A tyrosine in a loop of the target, a bacterial NADAR domain-containing protein, stood out at this site, with side chains from separate binder helices gathered around its ring. The binder was a helical minibinder of 93 residues. All structures and outcomes here were computed, and none has been checked by experiment.

Target sequence: MNDRKSSTTPDANSNTIIKFYSVEDEFGEFSNFARYSISIKGKTWPTSEHYFQAQKFVDAAYREKIRKANTPAIAARLGRARTEKLRPDWESVKVQVMRDALMAKFQQHADLKALLLSTGAAKLVEDTSDDDYWGCGSDGRGKNMLGRILMEIRATLTQ

Starting binder: MSSPEKDVKMAEEFVEEIEEKIKKGDLSVLRIVRLFVFFVAYLVKQGILPEELREKAKKVYEKLKEFFKRLKEEKGIELKDGEKELKILKSLI

Modelled complex:
């Protein structure tokens, strides 16, 4: 019989920092490129990256092209297109779009939920030097919005 | 919709963008490099990386290595993700 406290890792305290970068690294499951499909409003998306990038655009055919991309790298490249009309409110909704994608991801995959909860009170950081908003940025002063959303979801799913 | 020819064309578009950004000294190149390296890894896993693209990837690897080295030595700019991507790319080609 297991009578331990529900601690999930030896390093899961408020001073622990968990960084993730590549899908091949420890905690690579937290990357938007990780291959965990999500279902939102009757459609299945191969990764949270596919969903996020598609939501940028008003044209339904282009959104579908992104959804059907073979890899999240192609989805991300399609999301950089300058020839397709961006939704006018993209900057105001992008955080909520990411929040919706990640909530679906961690709710719909029990193994991912367990992994996320196993991080306890650790700070979660997307270790991307080329992204000052979503990741840690080039000097570690980035906003880490992806990590912040993951920690929000962790708190929500603990309840 | 996807075919080997379309995958190769997409990879070549990545290479062209990378080379342009290196020439301009544009630090946003790292973002494109991440996508390119991920896509090369995909092609390798599928067993469909053409030799001509593999040779282009080798040349891009050397250009990126030199570019990142110069940024560090001449401007004190260290792109830590750049070193991660170079290591991955080298292992693929």

That tyrosine was target Y21, met by binder R34 from helix 2 and D81, K84 and E85 from helix 4. Binder L35 and F38 covered a nonpolar patch around target F33 and A73, while glutamates on helix 1 paired with target R77 and R80. Each step was made on the best design so far and compared with it.

## Step 1: I32Y

Editing the binder by I32Y was predicted to make it bind far less strongly. Binder I32, on helix 2, had rested against target R80, and with tyrosine there the complex had no reliable arrangement. The larger ring may have been hard to accommodate in this particular design, though the contacts did not establish a cause.

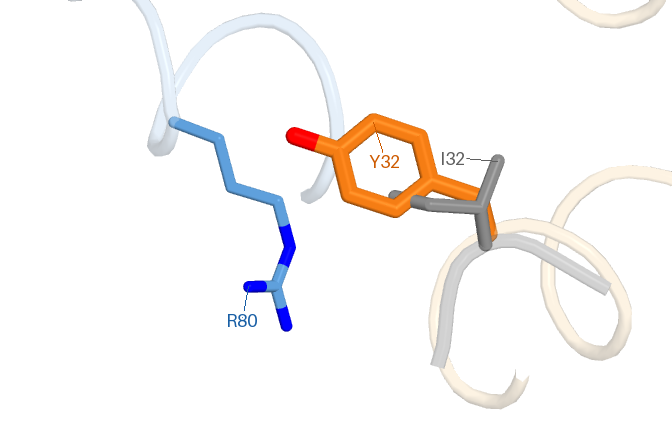
Binder change I32Y beside target R80, with the old side chain in gray, the new one in orange and the target in blue. Only one of the repeated predictions is pictured each time, with dashes for its possible hydrogen bonds; the description keeps to bonds found in a majority of the models.

## Step 2: L30D

The change L30D left predicted binding about the same. Binder L30, on helix 2, had leaned on target D130. Aspartate kept that contact but brought like charges together. Meanwhile, binder R34 and D81 gained hydrogen bonds to the backbone of target Y21 and D130, respectively, perhaps offsetting the repulsion. The change was not kept.

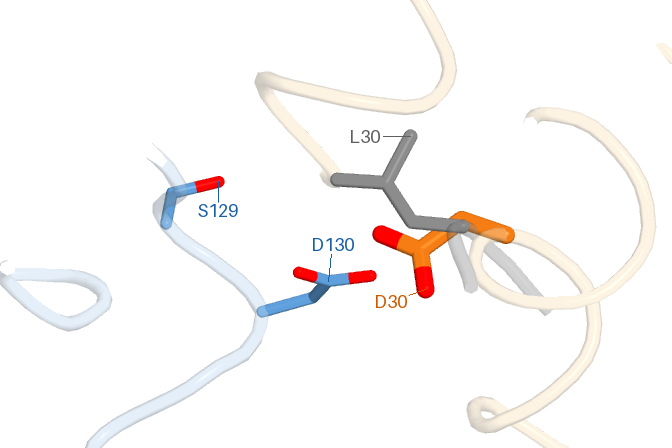
Binder change L30D with target S129 and D130.

## Step 3: I32V

Computed against the starting design, I32V came out roughly flat for binding. Valine, one carbon smaller, only grazed target R80. The salt bridge from binder E13 to target R77 disappeared, as did the contact of binder D81 with target T128, suggesting that these mattered little here. Isoleucine stayed.

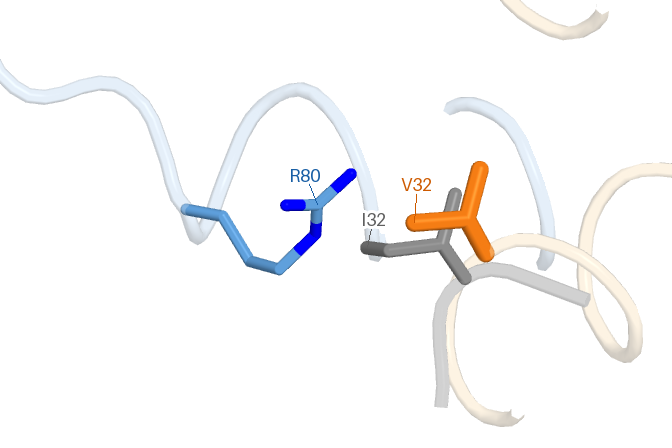
Binder change I32V with target R80.

## Step 4: S2Q/Y42L/K45Y/E85L

With S2Q/Y42L/K45Y/E85L, the binder was expected to bind much less strongly. Binder S2 had hydrogen-bonded to target N70, binder Y42 had touched target T71, binder K45 had paired with target E24, and binder E85 had hydrogen-bonded to target Y21. The variant could not be placed with confidence. Losing polar contacts across the interface was a plausible cause, but no single change could be blamed.

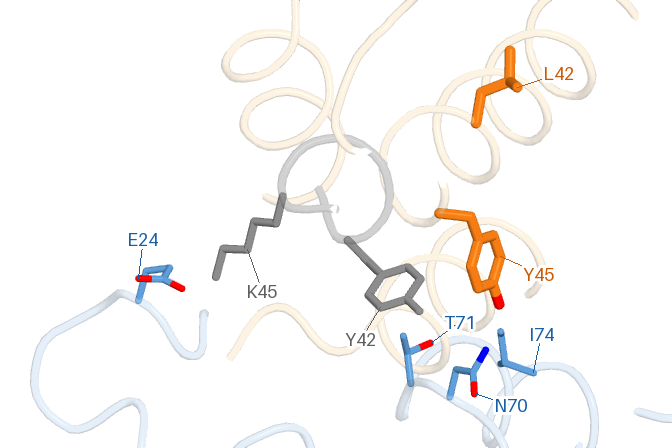
Binder changes K45Y/Y42L, overlaid on the earlier pose, with target E24, N70, T71 and I74.

## Step 5: E13W/R34Q/Y42K/D81L

The binder next received E13W/R34Q/Y42K/D81L, and the modelled outcome was a steep decline, with no dependable docking. Binder R34 had linked target Y21 and D130, and binder D81 had hydrogen-bonded to the side chain and backbone of target S129. Glutamine lacks arginine's charge, and a leucine side chain cannot hydrogen-bond. The other changes altered the partners of target R77 and T71, so the cause stayed unresolved.

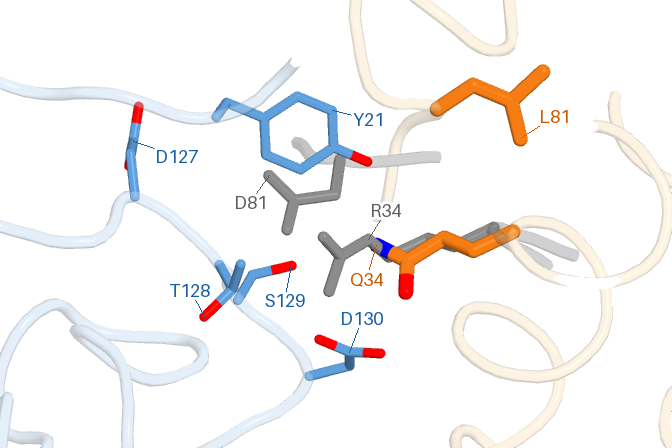
Binder changes D81L/R34Q, overlaid on the earlier pose, with target Y21 and D127 through D130.

## Step 6: E17I/R34M/F38Q/K80E

The computed effect of E17I/R34M/F38Q/K80E was strongly negative for binding, leaving no convincing complex. The binder gave up the charges that paired E17 with target R77 and R80, and R34 with target D130. It also lost the F38 ring that lay against target V23, F33, P72 and A73. Binder K80 had only brushed target S129, though a glutamate near that acidic loop might have added repulsion.

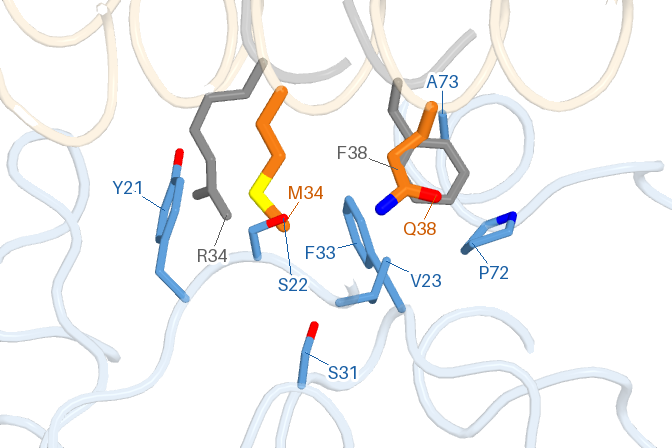
Binder changes F38Q/R34M with target residues including Y21, V23, F33, P72 and A73.

## Step 7: M10F/E13Q/L35R/F38L

Once edited by M10F/E13Q/L35R/F38L, the binder was predicted to bind far more weakly, and its placement became uncertain. Binder L35 had nestled among target F33, A73, A76 and R77, so arginine there would have brought positive charge toward an already basic helix. That was only one suspect, since the other changes reshaped the side chains facing target I74, R77 and the F33 patch.

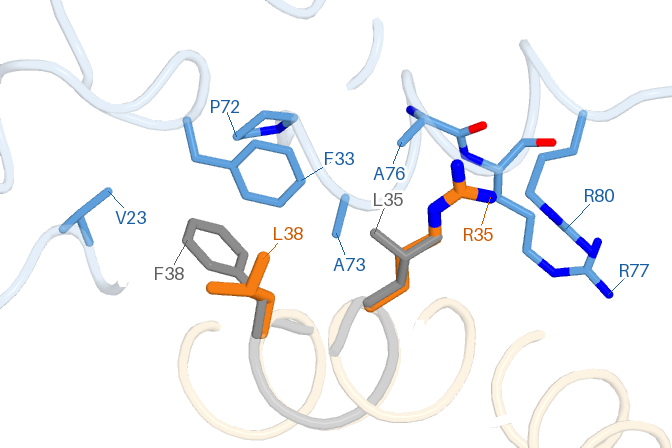
Binder changes L35R/F38L, overlaid on the earlier pose, with target residues including F33, A73, R77 and R80.

## Step 8: F39L

A single change, F39L, brought a large improvement in predicted binding and became the best design so far. Leucine on binder helix 2 lay against target I74, just as phenylalanine had. The differences were elsewhere: binder D7 now touched and hydrogen-bonded to target N70, and binder F38 reached target T71. The salt bridges from binder E13 to target R77 and from binder E17 to target R80 were lost. The smaller nonpolar side chain may have let the binder settle closer to target N70 and T71.

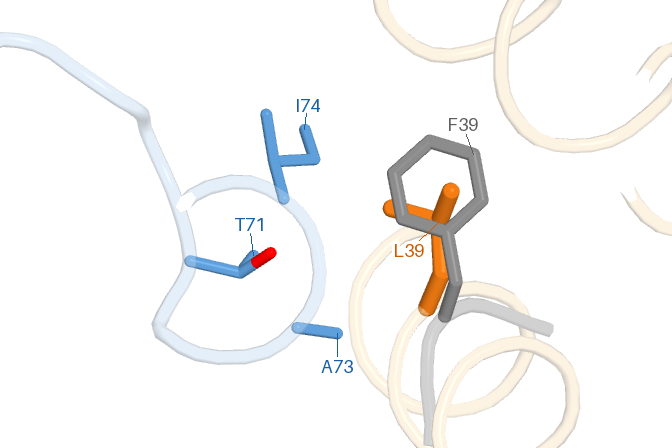
Binder change F39L with target T71, A73 and I74.

## Step 9: D7N/R31M/F38I/L39I

Computed against the F39L design, D7N/R31M/F38I/L39I was sharply negative for binding and gave no trustworthy pose. Binder D7 had engaged target N70 and I74, while binder R31 had sat near the like charge of target R80. Isoleucine branches close to the backbone, so at binder positions 38 and 39 it may have fitted poorly against target F33 and I74. Those changes were not tested separately.

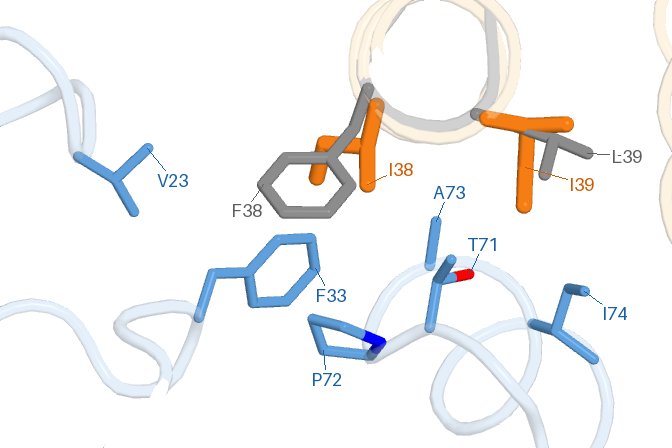
Binder changes F38I/L39I, overlaid on the earlier pose, with target V23, F33 and T71 through I74.

## Step 10: E85H

With E85H alone, the binder was expected to bind far less strongly. Binder E85, on helix 4, had both lain against target Y21 and hydrogen-bonded to it, and the variant found no well-defined position. Histidine is shorter, more rigid and usually neutral, so it probably could not replace the carboxylate as a partner for the tyrosine.

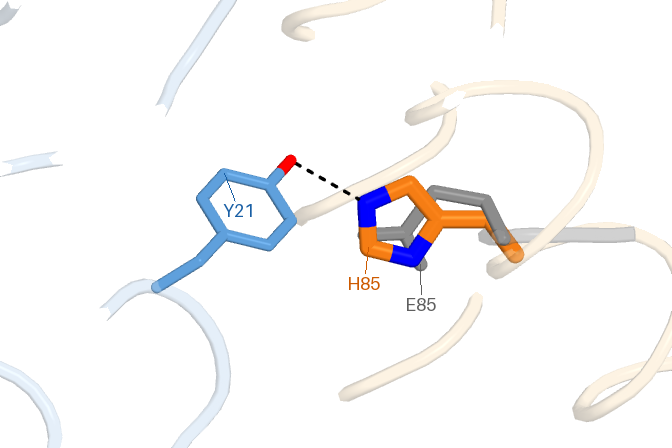
Binder change E85H with target Y21.

## Step 11: I32Y

The change I32Y was made again, now alongside L39, and predicted binding was essentially unchanged. In this design binder I32 only skimmed target R77, whereas tyrosine pressed against it and hydrogen-bonded to target R80. The added contacts brought no clear gain, and it was not kept. The contrast with step 1 suggested that tolerance for the ring depended on the residue at binder position 39.

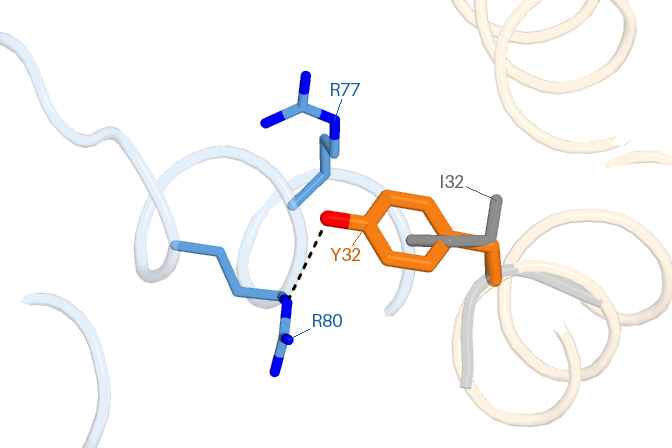
Binder change I32Y with target R77 and R80.

## Step 12: K84R

The computed outcome of K84R was about level with the best design so far. On binder helix 4, arginine preserved lysine's contact with target Y21 and its salt bridge to target D127, adding a hydrogen bond to that aspartate's backbone. Either long, positive side chain seemed adequate, and lysine stayed.

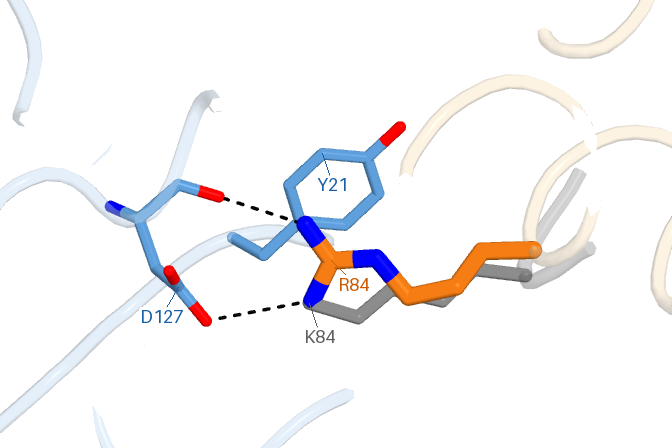
Binder change K84R with target Y21 and D127.

## Step 13: M10Q

Editing by M10Q was predicted to weaken binding. Binder M10, on helix 1, had lain along target R77, while glutamine touched target I74 instead. Binder L35, F38 and L39 lost contact with target A76, T71 and I74, respectively, although binder K84 gained a hydrogen bond to the backbone of target D127. A polar amide in place of methionine may have loosened the neighbouring nonpolar packing.

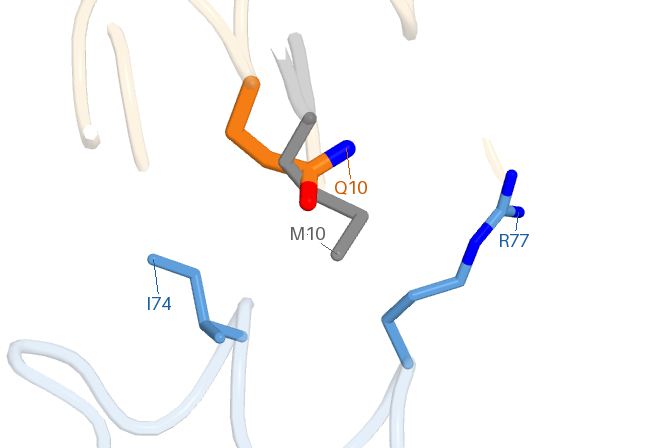
Binder change M10Q with target I74 and R77.

## Step 14: L30Q/L35D/F38D/E85L

The changes L30Q/L35D/F38D/E85L produced a large decline in modelled binding. New polar contacts did form. Binder Q30 hydrogen-bonded to target S129, and binder D35 paired with target R80. Binder D38 made a salt bridge to target R35 and hydrogen bonds to target T71 and the A73 backbone.

However, binder L85 lost the hold on target Y21 and merely grazed target S22, and binder R34 no longer rested on that tyrosine. This loss, or the cost of stripping water from charges placed on a nonpolar patch, may have outweighed the new bonds.

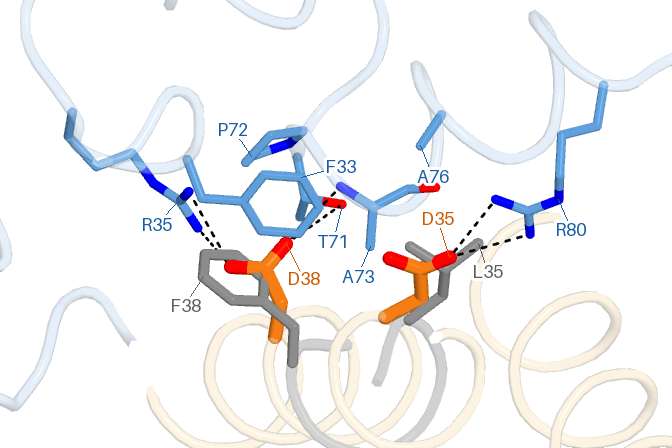
Binder changes F38D/L35D with target residues including F33, R35, T71, A73 and R80.

## Step 15: R34I/L35Q/L39P/E85R

Computed against the F39L design, R34I/L35Q/L39P/E85R was heavily negative for binding, with no credible placement. Binder R34 and E85 had flanked target Y21, and binder L35 and L39 had covered the target helix around A73 and I74. Proline tends to break helices, and E85R reversed a charge beside the tyrosine. Either could have contributed.

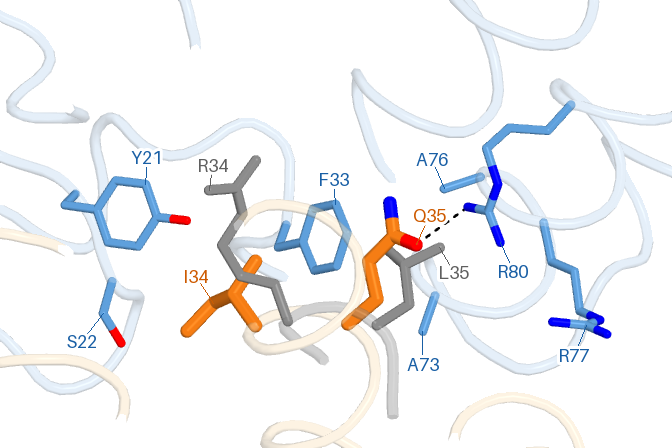
Binder changes L35Q/R34I with target residues including Y21, F33, A73 and R80.

## Step 16: S3E/V29A/L35D/F38N

With S3E/V29A/L35D/F38N, the binder was predicted to bind more strongly, and this became the best design so far. Binder D35 gave up leucine's contacts with target F33, A76 and R77, kept target A73, and formed a salt bridge to target R80. Binder N38 no longer reached target V23 or T71, but still lay on target F33, P72 and A73 and hydrogen-bonded to the A73 backbone. Binder E3 scarcely met target N70, and binder position 29 made no lasting contact before or after.

Elsewhere, binder R31 left target R80 and paired with target D130, and binder E13 regained target R77. Since L35D also appeared in step 14, its salt bridge did not guarantee a gain. Having a neutral amide at binder position 38 and keeping E85 may have made the difference, though neither was isolated.

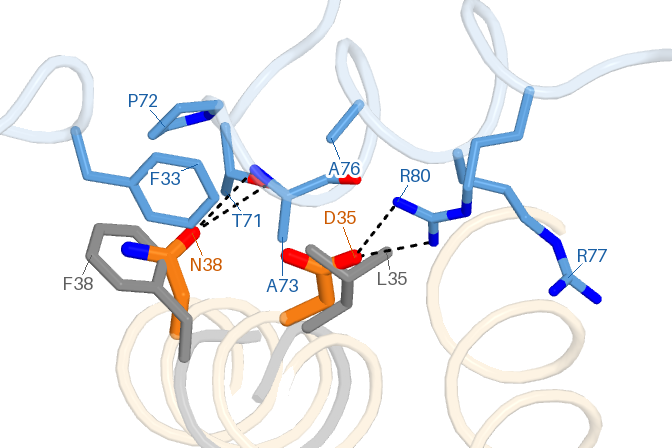
Binder changes F38N/L35D with target residues including F33, P72, A73 and R80.

## Step 17: E13A/F14Q/L30N/R31V

The binder was changed by E13A/F14Q/L30N/R31V, and predicted binding fell steeply, leaving no reliable complex. Binder E13 and F14 had held target R77 by charge and by packing. Binder L30 had rested on target S129 and D130, and binder R31 had paired with target D130 and D131. Weakening both regions at once probably cost too much.

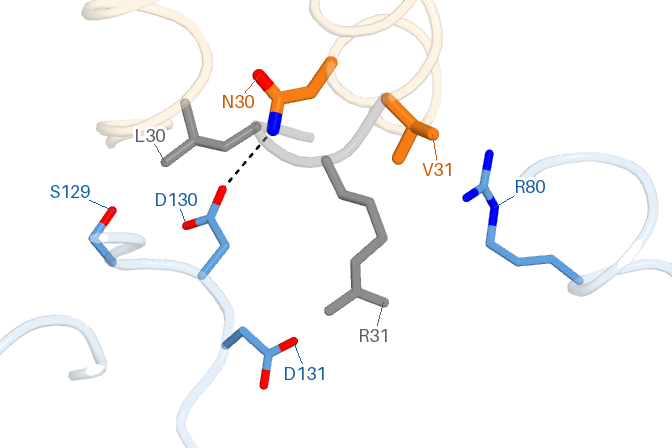
Binder changes R31V/L30N with target R80, S129, D130 and D131.

## What the predictions favored

The best design overall came from step 16. It carried S3E/V29A/L35D/F38N/L39 in place of the starting residues, the leucine coming from F39L, and was predicted to bind far better than the start, with a confidently modelled interface.

Final binder: MSEPEKDVKMAEEFVEEIEEKIKKGDLSALRIVRDFVNLVAYLVKQGILPEELREKAKKVYEKLKEFFKRLKEEKGIELKDGEKELKILKSLI

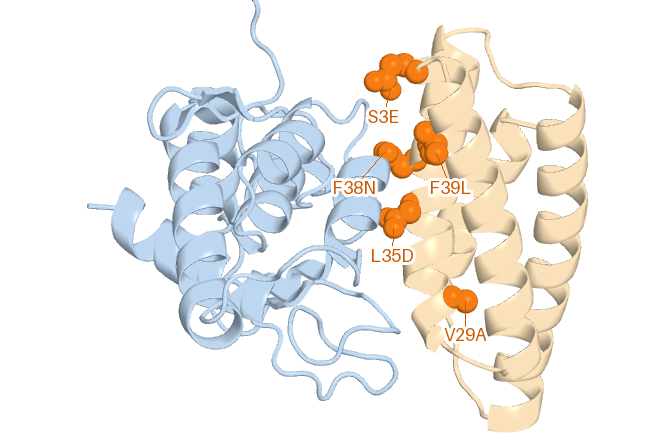
The final complex, with the target in pale blue, the binder in pale orange and side chains that differ from the start as orange spheres.

On binder helix 2, the predictions most clearly favored leucine over phenylalanine at position 39, against target I74. They also favored, as part of a combined change, aspartate at 35 facing target R80 and asparagine at 38 on the target's F33 patch. On helix 1, methionine at 10 did better than glutamine. On helix 4, glutamate at 85 suited target Y21, and every variant replacing it fared far worse.

Evidence from combined changes, which was less direct, favored keeping binder D7 at target N70, F14 at target R77, R31 at target D130 and D131, R34 at target Y21, Y42 at target T71 and D81 at target S129. Binder positions 30 and 84 were more forgiving, while tolerance at 32 depended on the background.

The predictions argued against histidine at binder position 85 and, more tentatively, against arginine at 35, aspartate at 38 and proline at 39. Extra hydrogen bonds and salt bridges were no assurance of better predicted binding, and the favored designs all kept their hold on both target Y21 and target I74.